# Substitutions in an antibody Fv modelled against Caur_2542

A tyrosine borne on a β-strand stood out in a site made mostly of loops and helices on Caur_2542, a UPF0173 metal-dependent hydrolase from Chloroflexus aurantiacus. An antibody Fv against this site was varied in rounds, each built on the best design so far, called the parent. All structures and binding changes were computational predictions, not observations.

Target sequence: MATLGRNVTITLIGHGTFHLTTPEGRNILIDAWVDGNPVCPEPWKARVRENLAAIFVTHGHFDHIADLVDLARETGATVVCQYDMVPYLEGEGIPAAQLVGFNKGGTVTVADVRATMTTAHHSSTIYENGQIINLGTAAGYVLRFSNGFTVYHTGDTCVTMDMQIIGELYRPDLVILPIGDHFTMDPRQAAYALKLIGAKYAIPEHYGTFPILTGTPEALIEHCREFGVTTEVIALKPGESVS

Starting Fv: VH: EVQLVQSGAEVKKPGESLRISCKGSGYSFTSYYMHWVRQAPGQGLEWMGGINPSGGSTGYNQKFQGRVTISADKSISTAYLQWSSLKASDTAMYYCARLGYDFRGAFYFDYWGQGTLVTVSS VL: AIQLTQSPSSLSASVGDRVTITCSATQSVKWMHWYLQKPGQSPQLLIYLGSNRASGVPDRFSGSGSGTDFTLKISRVEAEDVGVYYCMQAWRYPYTFGQGTKVEIK

Backbone model:
């Protein structure tokens, strides 16, 4: 298992939900599919709630936000999201004082994390009472920790040239990106995304949870060789951590 | 046509081991989770657990954790439910059921096997 | 675990009657599913995603509800509708069924 050595612990909760402990010991979550997530280990259902400072939300699909309102109300965590999600989430019962809405290109500081919202090319909707509710556009995040360690979470997306710009501006140490195909990048597209970004480490996500998501870390590694990409792929199992 | 065909009825004594099977056909076996549901005589339905046959990952109802093992052999499109040591209280009908899904956030059992009656008596 | 309680636990109806079965959950669930187990048969999917009829299910069956309270209705019951009806949730682990509602005809 690779060692990051930067006082950041990254745990795959399952599918696209990640738990991070920052260098200053603060706990954050990226997305919120926990209690109903078929691959989330039982101990982590309680653990994600412990001293949770913030939840960063990439977009409004059920497999990313199903437990968001419950977690936010139970923990008091700050919810960080695209601005147009704020009125919806407030209406669902998250106190306004817990909501931090912003937009692509902006930077906010929450806990000890500087978060810049990036583009992601994906839909962001929720199905509720027979209606499709538009929750704005999907997003990614560049998370800069207090010690300079930088994580780029692409969100759900296709490969895009914006990733090259993000790589040049922020020089992320680690990228979290989807490889599942069908709704997001496949492994070959994701390997090309890693070429554009140039990070030292990558953690694949968003694969295998639904059988139609056929991408694998092995295929990603193979295509990294195809493109001469030297990024080290860290394939976490649900509940597994790297630090 | 999706079909789930289970192994035949079993009569066992307490302490014996048993493995029952469920063979799926008419669909891509690795494309759906396979689950097991138990029905004790005269009782309702009780979810036991399931397996993703693609990677072999399992999830169990805590009531059955450590009591049964769920496995699959994707090369023959077959899922298994196994006991290392049966009890009389394991007497029940056991169904396999395919877990259907809808990307609006729903999971449901869309196809069921015919059931395997397991009788455990001294 | 989310417990599901059905009401009534049994009923007897004449052909043509309206039948109503309720399912109450101890916690909110987004989707309720309904199954019918006819005598001597495996369960079969009847209603999924709260209100969608499975393939081949007649339009006399309807489902409704949200949150913690869900309802299955048979607008005009027929002799073939005999069996035990179960509500089921798979919104949170562990997946759970209601205790069942036995429907007898005549």
């Amino acid at each position: 298992m690779a060692t990051l050595g930067r006082n950041v612990t990254i745990t795959l909760i399952g599918h696209g939900t990640f738990h991070l402990t920052t260098p200053e010991g603060r706990n954050i979550l990226i997305d919120a599919w926990v209690d109903g997530n078929p691959v989330c280990p039982e101990p982590w259902k309680a653990r994600v709630r412990e001293n949770l400072a913030a939840i960063f939300v990439t977009h409004g699909h059920f497999d990313h936000i199903a437990d968001l309102v419950d977690l936010a109300r139970e923990t008091g965590a700050t919810v960080v999201c695209q601005y147009d999600m704020v009125p919806y989430l407030e209406g669902e019962g998250i106190p306004a004082a817990q909501l931090v809405g912003f937009n692509k290109g902006g930077t906010v500081t929450v806990a000890d994390v500087r978060a810049t919202m990036t583009t992601a090319h994906h839909s962001s909707t929720i199905y509720e009472n027979g209606q499709i509710i538009n929750l704005g556009t999907a997003a990614g995040y560049v998370l800069r920790f207090s010690n300079g360690f930088t994580v780029y979470h692409t969100g759900d997306t296709c490969v895009t040239m914006d990733m090259q710009i993000i790589g040049e501006l922020y020089r992320p140490d680690l990228v979290i990106l989807p490889i599942g195909d069908h709704f997001t990048m496949d492994p070959r597209q994701a390997a090309y995304a890693l070429k554009l970004i140039g990070a030292k480490y990558a953690i694949p996500e968003h694969y295998g949870t639904f059988p139609i998501l056929t991408g694998t870390p092995e295929a990603l590694i193979e295509h990294c060789r195809e493109f001469g990409v030297t990024t080290e792929v860290i394939a976490l199992k649900p509940g597994e951590s790297v630090s | 046509e999706v079909q789930l065909v289970q192994s035949g009825a079993e009569v066992k004594k307490p302490g014996e081991s048993l493995r029952i099977s469920c063979k799926g056909s008419g669909y891509s076996f690795t494309s759906y989770y396979m689950h097991w549901v138990r029905q004790a005589p005269g009782q309702g339905l009780e979810w036991m657990g399931g397996i993703n046959p693609s990677g072999g990952s399992t999830g169990y109802n805590q009531k059955f954790q450590g009591r049964v093992t769920i496995s699959a052999d994707k090369s023959i499109s077959t899922a298994y439910l196994q006991w290392s040591s049966l009890k009389a209280s394991d007497t029940a009908m056991y169904y396999c059921a395919r877990l259907g899904y809808d990307f609006r956030g729903a999971f449901y059992f869309d196809y069921w096997g015919q059931g395997t009656l397991v009788t455990v008596s001294s | 675990a989310i417990q599901l309680t059905q009401s009534p636990s049994s009923l007897s109806a004449s052909v043509g009657d309206r039948v109503t079965i309720t399912c109450s959950a101890t916690q909110s669930v987004k989707w309720m599913h309904w199954y019918l187990q006819k005598p001597g048969q495996s369960p079969q999917l009847l209603i999924y995603l709260g209100s969608n009829r499975a393939s081949g299910v007649p339009d006399r069956f309807s489902g409704s509800g949200s949150g913690t309270d869900f309802t299955l209705k048979i607008s005009r019951v027929e002799a073939e509708d005999v069996g035990v009806y179960y509500c089921m949730q798979a919104w949170r682990y562990p997946y759970t069924f209601g205790q069942g509602t036995k429907v007898e005809i005549k």

Numbering is sequential along each chain. Binder residues are marked VH or VL, and unmarked residues belong to the target. Initially, VH R104, VL K30 and VL W31 surrounded Y127, VH F103 and VH F107 lay against F210, and VL R92 formed salt bridges with D35, D67 and D70.

## Round 1: VH Y101F + VH G105W + VL Y93L

VH Y101 grazed P211 and I212, VH G105 grazed F62, and VL Y93 rested on P38. The variant was predicted to bind less tightly than the parent and was discarded. It had no reliable pose from which to trace the loss.

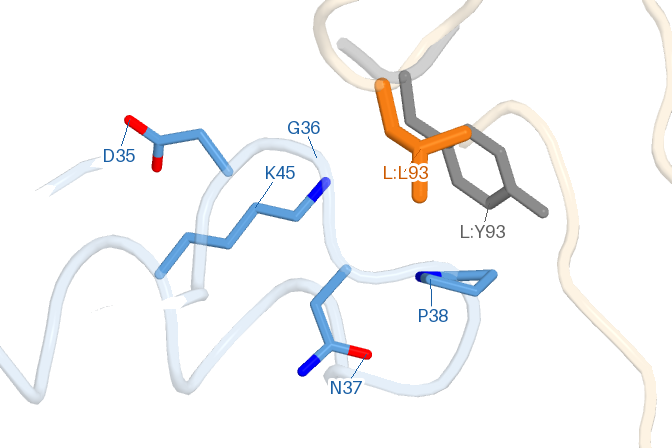
VL Y93L near target G36, N37 and P38, with the old side chain gray, the new one orange and target residues blue. In every panel, a dashed line is a polar contact in that particular model; the description keeps to bonds found in a majority of the models.

## Round 2: VH F103W + VH A106P + VL W91F

VH F103 lay against F183 and F210, VL W91 met A66, and VH A106 had no stable contact. Together, the substitutions improved the computed affinity and were kept. VH W103 moved to Y127 and I132, VH P106 settled on F62, and VL F91 made a backbone hydrogen bond with G36. Proline may have stiffened CDR-H3 while covering an aromatic ring, although its contribution was not isolated.

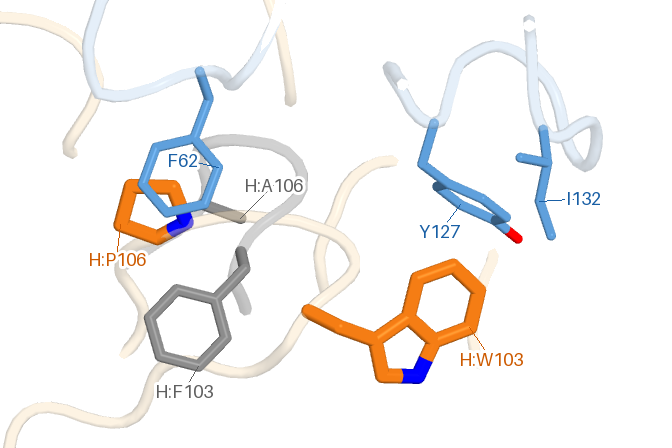
VH F103W + VH A106P with target F62, Y127 and I132, the old binder overlaid on the new pose.

## Round 3: VH S54F + VL F91S

VH S54 in CDR-H2 skimmed P211, while VL F91 in CDR-L3 bonded to the G36 backbone. Modelling placed the variant below the parent, which was retained. VH F54 reached T214, but VL S91 lost the hydrogen bond and only brushed G36 and F62. Removing the ring at VL 91 plausibly cost more than the new contact returned.

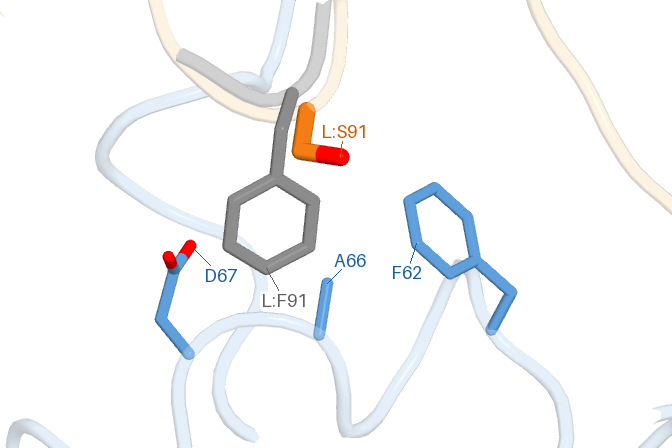
VL F91S with target F62, A66 and D67.

## Round 4: VH Y32D + VH P106Y + VH F107V + VL Y93N

VH Y32 brushed P211, VH P106 covered F62, VH F107 met W33 and F210, and VL Y93 rested on P38. The variant was expected to bind far less avidly than the parent and was dropped. No dependable pose emerged, so disruption of these largely nonpolar contacts remained only a possible explanation.

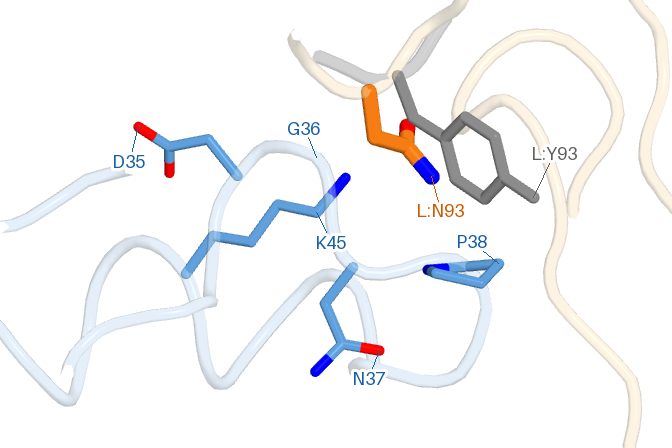
VL Y93N with target G36, N37 and P38.

## Round 5: VH S31D + VH W103F + VL S28K + VL F91W

VH S31 skimmed P211 and I212, VH W103 lay on Y127 and I132, VL F91 bonded to G36, and VL S28 had no steady partner. The substitutions increased predicted affinity, giving a new parent. VH D31 met I212, VH F103 kept the tryptophan's partners, and VL K28 formed a salt bridge with D70. VL W91 spread across D35, G36, A66 and D67. Broader coverage and charge pairing may both have helped.

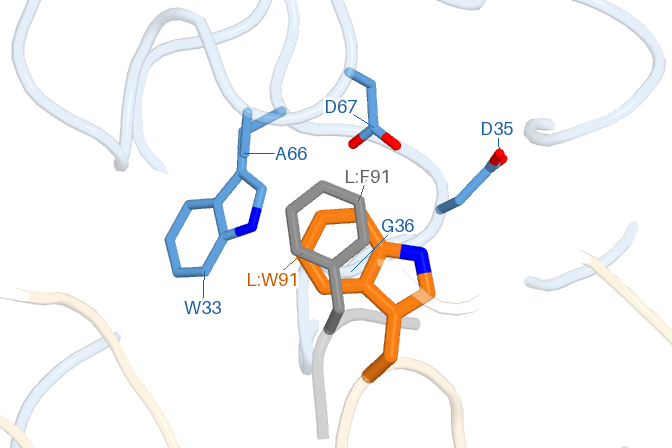
VL F91W with target D35, G36, A66 and D67.

## Round 6: VH S54K + VL K28S

VH S54 lightly touched P211 and T214, and VL K28 paired with D70. The variant was predicted to bind far less tightly and was set aside. No trustworthy pose was found. Serine could not preserve the salt bridge, and lysine may have suited the uncharged P211 loop poorly, but the effects were inseparable.

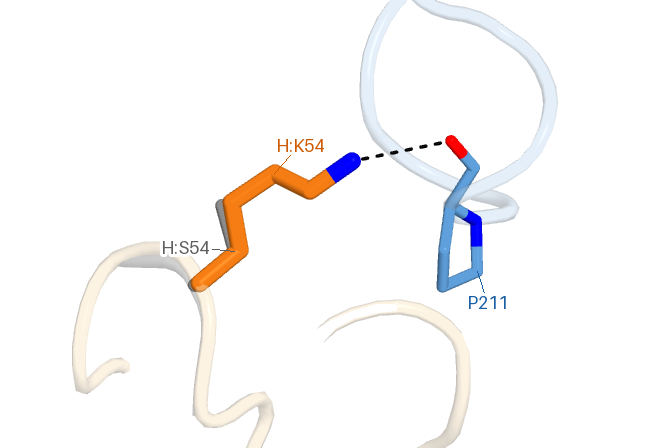
VH S54K with target P211, the old binder overlaid on the new pose.

## Round 7: VH S57E + VH G59K + VL W31Y + VL S55T + VL Y95W

Among the replaced residues, only VL W31 in CDR-L1 reached the target, brushing F62. Introduced together, the substitutions improved modelled affinity and were carried forward. In a shifted pose, VL Y31 lay against Y127 and hydrogen-bonded to its backbone, while VL K30 engaged Y88 and E128. These gains apparently outweighed both the lost VL K28 salt bridge and the placement of VH K59 near the similarly charged K45.

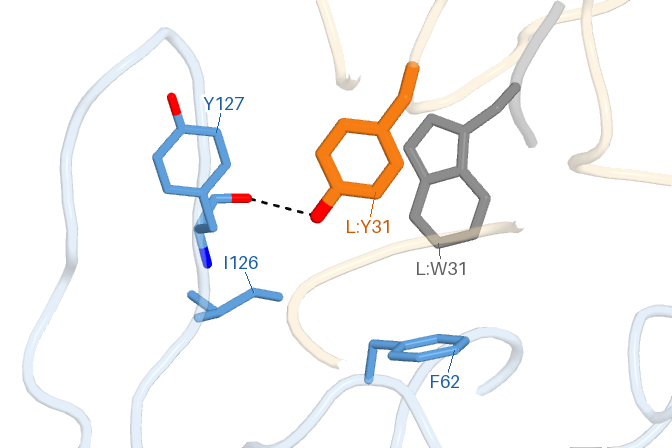
VL W31Y with target F62, I126 and Y127.

## Round 8: VH K59N + VL Y31W + VL W95Y

VH K59 sat near K45, VL Y31 held Y127, and VL W95 made no lasting contact. The prediction put the variant slightly below the parent, which stood. The pose shifted, VH N59 grazed P38, and VL K28 regained D70. VL W31 let go of Y127, however, and VL K30 lost Y88 and E128, perhaps offsetting any relief of charge repulsion.

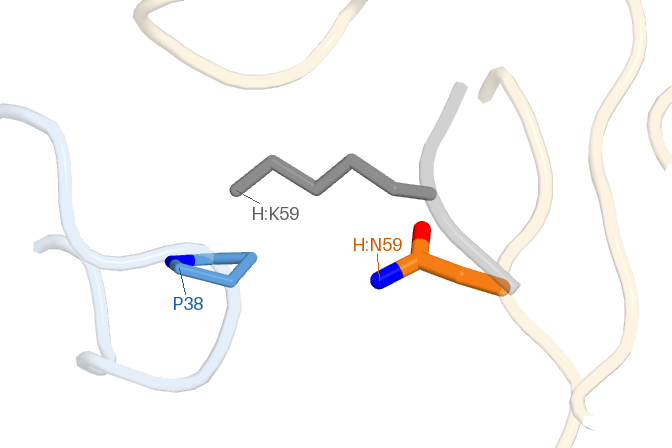
VH K59N with target P38.

## Round 9: VH R104W + VL K28W + VL Y31A + VL L49V

VH R104, VL Y31 and VL L49 all pressed against Y127, whereas VL K28 was unengaged. The variant was expected to bind less avidly and was not kept. VH W104 hydrogen-bonded to T125 and covered I126, Y127 and I132, but none of the new VL residues held the target. The tryptophan seemingly could not compensate for trimming the VL side chains around Y127.

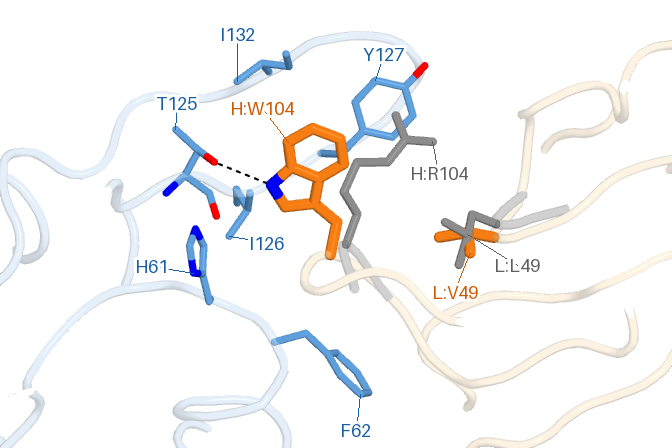
VH R104W + VL L49V with target T125, I126, Y127 and I132.

## Round 10: VH F103V + VH G105M + VH F107T + VL L49V

VH F103 contacted F183, F210 and I212, and VH F107 contacted W33, P38 and F210. VH G105 skimmed F62, and VL L49 met Y127. The substitutions decreased computed affinity, leaving the parent in place. VH V103 found H61, F62, D63 and F183, and VH M105 reached Y127, but VH T107 disengaged and VL V49 kept only marginal contact. A small polar residue at VH 107 probably served its hydrophobic patch poorly.

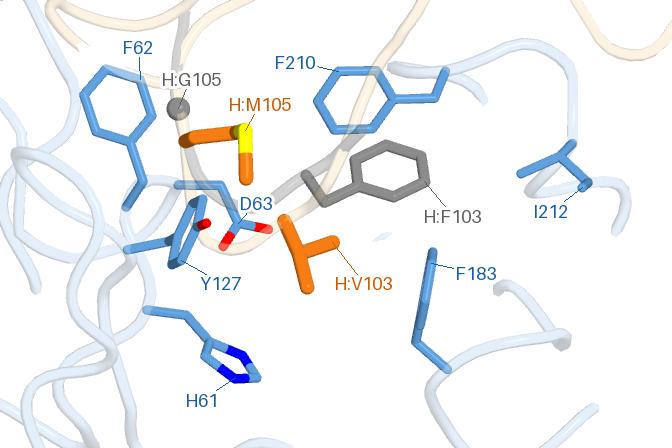
VH F103V + VH G105M with target H61, F62, D63, Y127 and F183.

## Round 11: VH G50E + VH Q65K + VL Y31W + VL W95Y

VL Y31 held Y127, while VH G50, VL W95 and the framework residue VH Q65 lacked steady contacts. The variant was predicted to bind slightly more tightly and became the parent. None of the new residues engaged the target, but the pose shifted. VH F103 returned to Y127, VH K59 left K45 to bond with the P38 backbone, and VL K30 bonded to the A66 backbone. The benefit therefore appeared indirect.

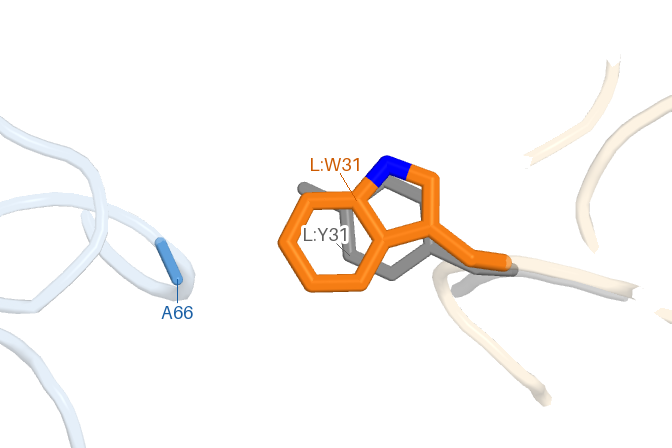
VL Y31W with target A66, the old binder overlaid on the new pose.

## Round 12: VH S54N + VH E57D

VH S54 brushed P211 and T214, and VH E57 had no stable partner. With both substitutions, modelled affinity was roughly conserved, and the parent was retained. VH N54 hydrogen-bonded to the P211 backbone, but losses elsewhere, including a salt bridge between VL R92 and E42, may have cancelled any gain.

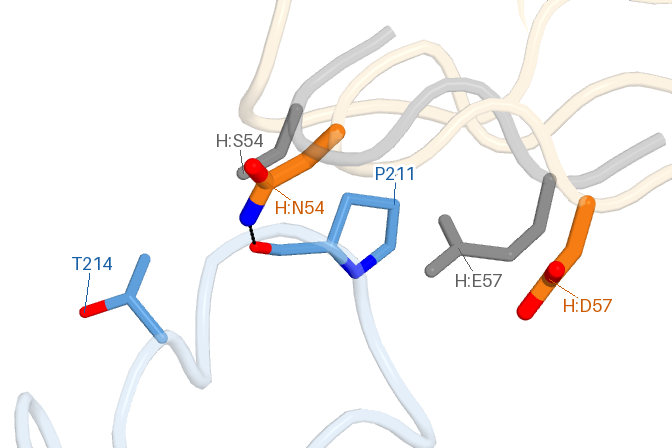
VH S54N + VH E57D with target P211 and T214.

## Round 13: VL N52F

VL N52 in CDR-L2 lightly touched Y127. Modelling placed this single substitution far below the parent, and it was rejected. VL F52 lay against Y127 and G130, but the pose shifted, separating VH F103 from Y127 and VH Y101 from F210. The added ring may have competed for Y127 and displaced CDR-H3.

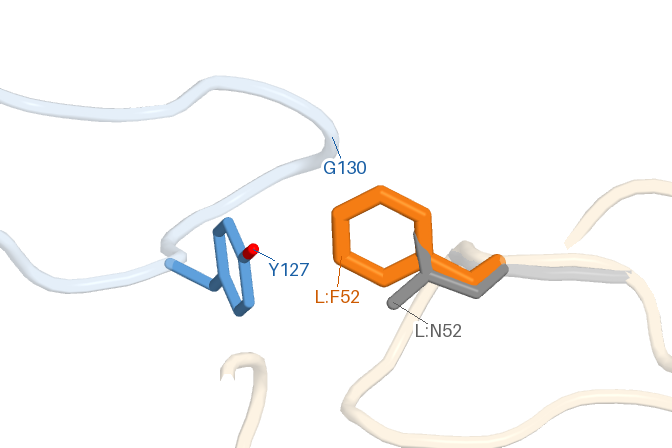
VL N52F with target Y127 and G130, the old binder overlaid on the new pose.

## Round 14: VH G55S

VH G55 in CDR-H2 made no persistent contact. The variant was expected to bind slightly more avidly and was adopted. The serine was equally unengaged, so the contacts did not explain the gain.

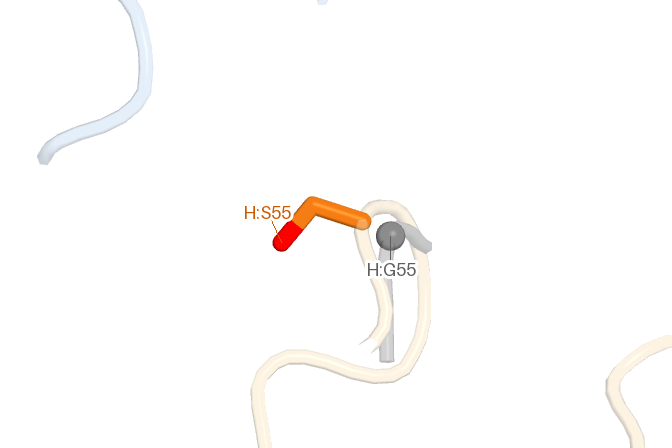
VH G55S, with no target residue close enough to be drawn.

## Round 15: VH S28T + VH E50G + VH S54Y + VH E57D + VH K65Q

Of these positions, only VH S54 approached the target, skimming P211 and T214. The substitutions slightly increased predicted affinity and were kept. VH Y54 rested on T214 and VH P53 on P211, although VH K59 lost its bond to P38. Closer coverage of the P211 loop was a plausible cause, but the tyrosine was not tested alone.

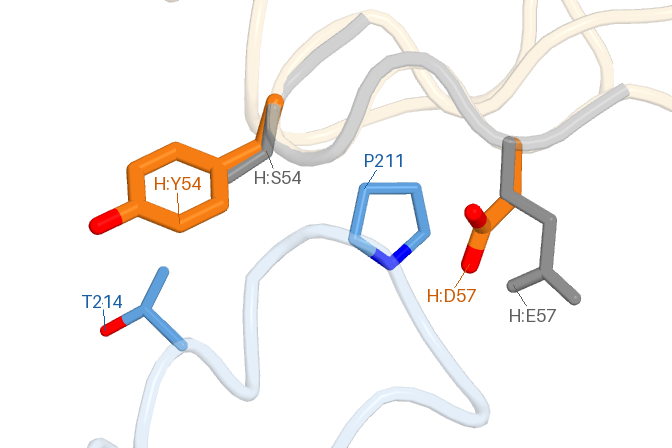
VH S54Y + VH E57D with target P211 and T214.

## The resulting Fv and the preferences of the site

The round 15 variant was the best overall, with a confidently modelled interface and predicted binding far better than at the start.

Final Fv: VH: EVQLVQSGAEVKKPGESLRISCKGSGYTFTDYYMHWVRQAPGQGLEWMGGINPYSGDTKYNQKFQGRVTISADKSISTAYLQWSSLKASDTAMYYCARLGYDFRGPFYFDYWGQGTLVTVSS VL: AIQLTQSPSSLSASVGDRVTITCSATQKVKWMHWYLQKPGQSPQLLIYLGSNRATGVPDRFSGSGSGTDFTLKISRVEAEDVGVYYCMQAWRYPYTFGQGTKVEIK

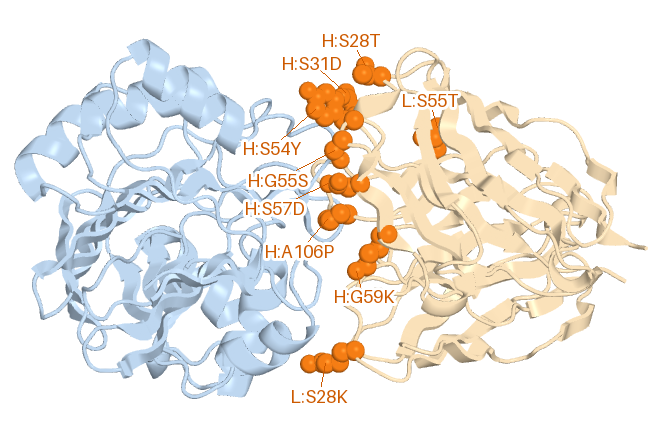
The final complex, with the target pale blue, the binder pale orange and side chains that differ from the start as orange spheres.

The predictions favored a ring-rich CDR-H3, with VH Y101 and VH F107 on F210, VH P106 on F62, and VH F103 joining VH R104 at Y127. They also favored covering the loop from T209 to T214 with VH D31, VH Y33, VH N52, VH P53 and VH Y54. Toward the acidic part of the site, they preferred the broad ring of VL W91, VL Y93 on P38, and positive side chains, with VL K28 at D70 and VL R92 at E42. Most of these preferences were inferred from grouped substitutions or retained contacts.

Predicted binding fell in variants that removed the ring at VH 107, VL 91 or VL 93, shortened VL L49, or placed lysine at VH 54. The clearest substitution to avoid was phenylalanine at VL 52, which gained contacts of its own but appeared to dislodge those of CDR-H3.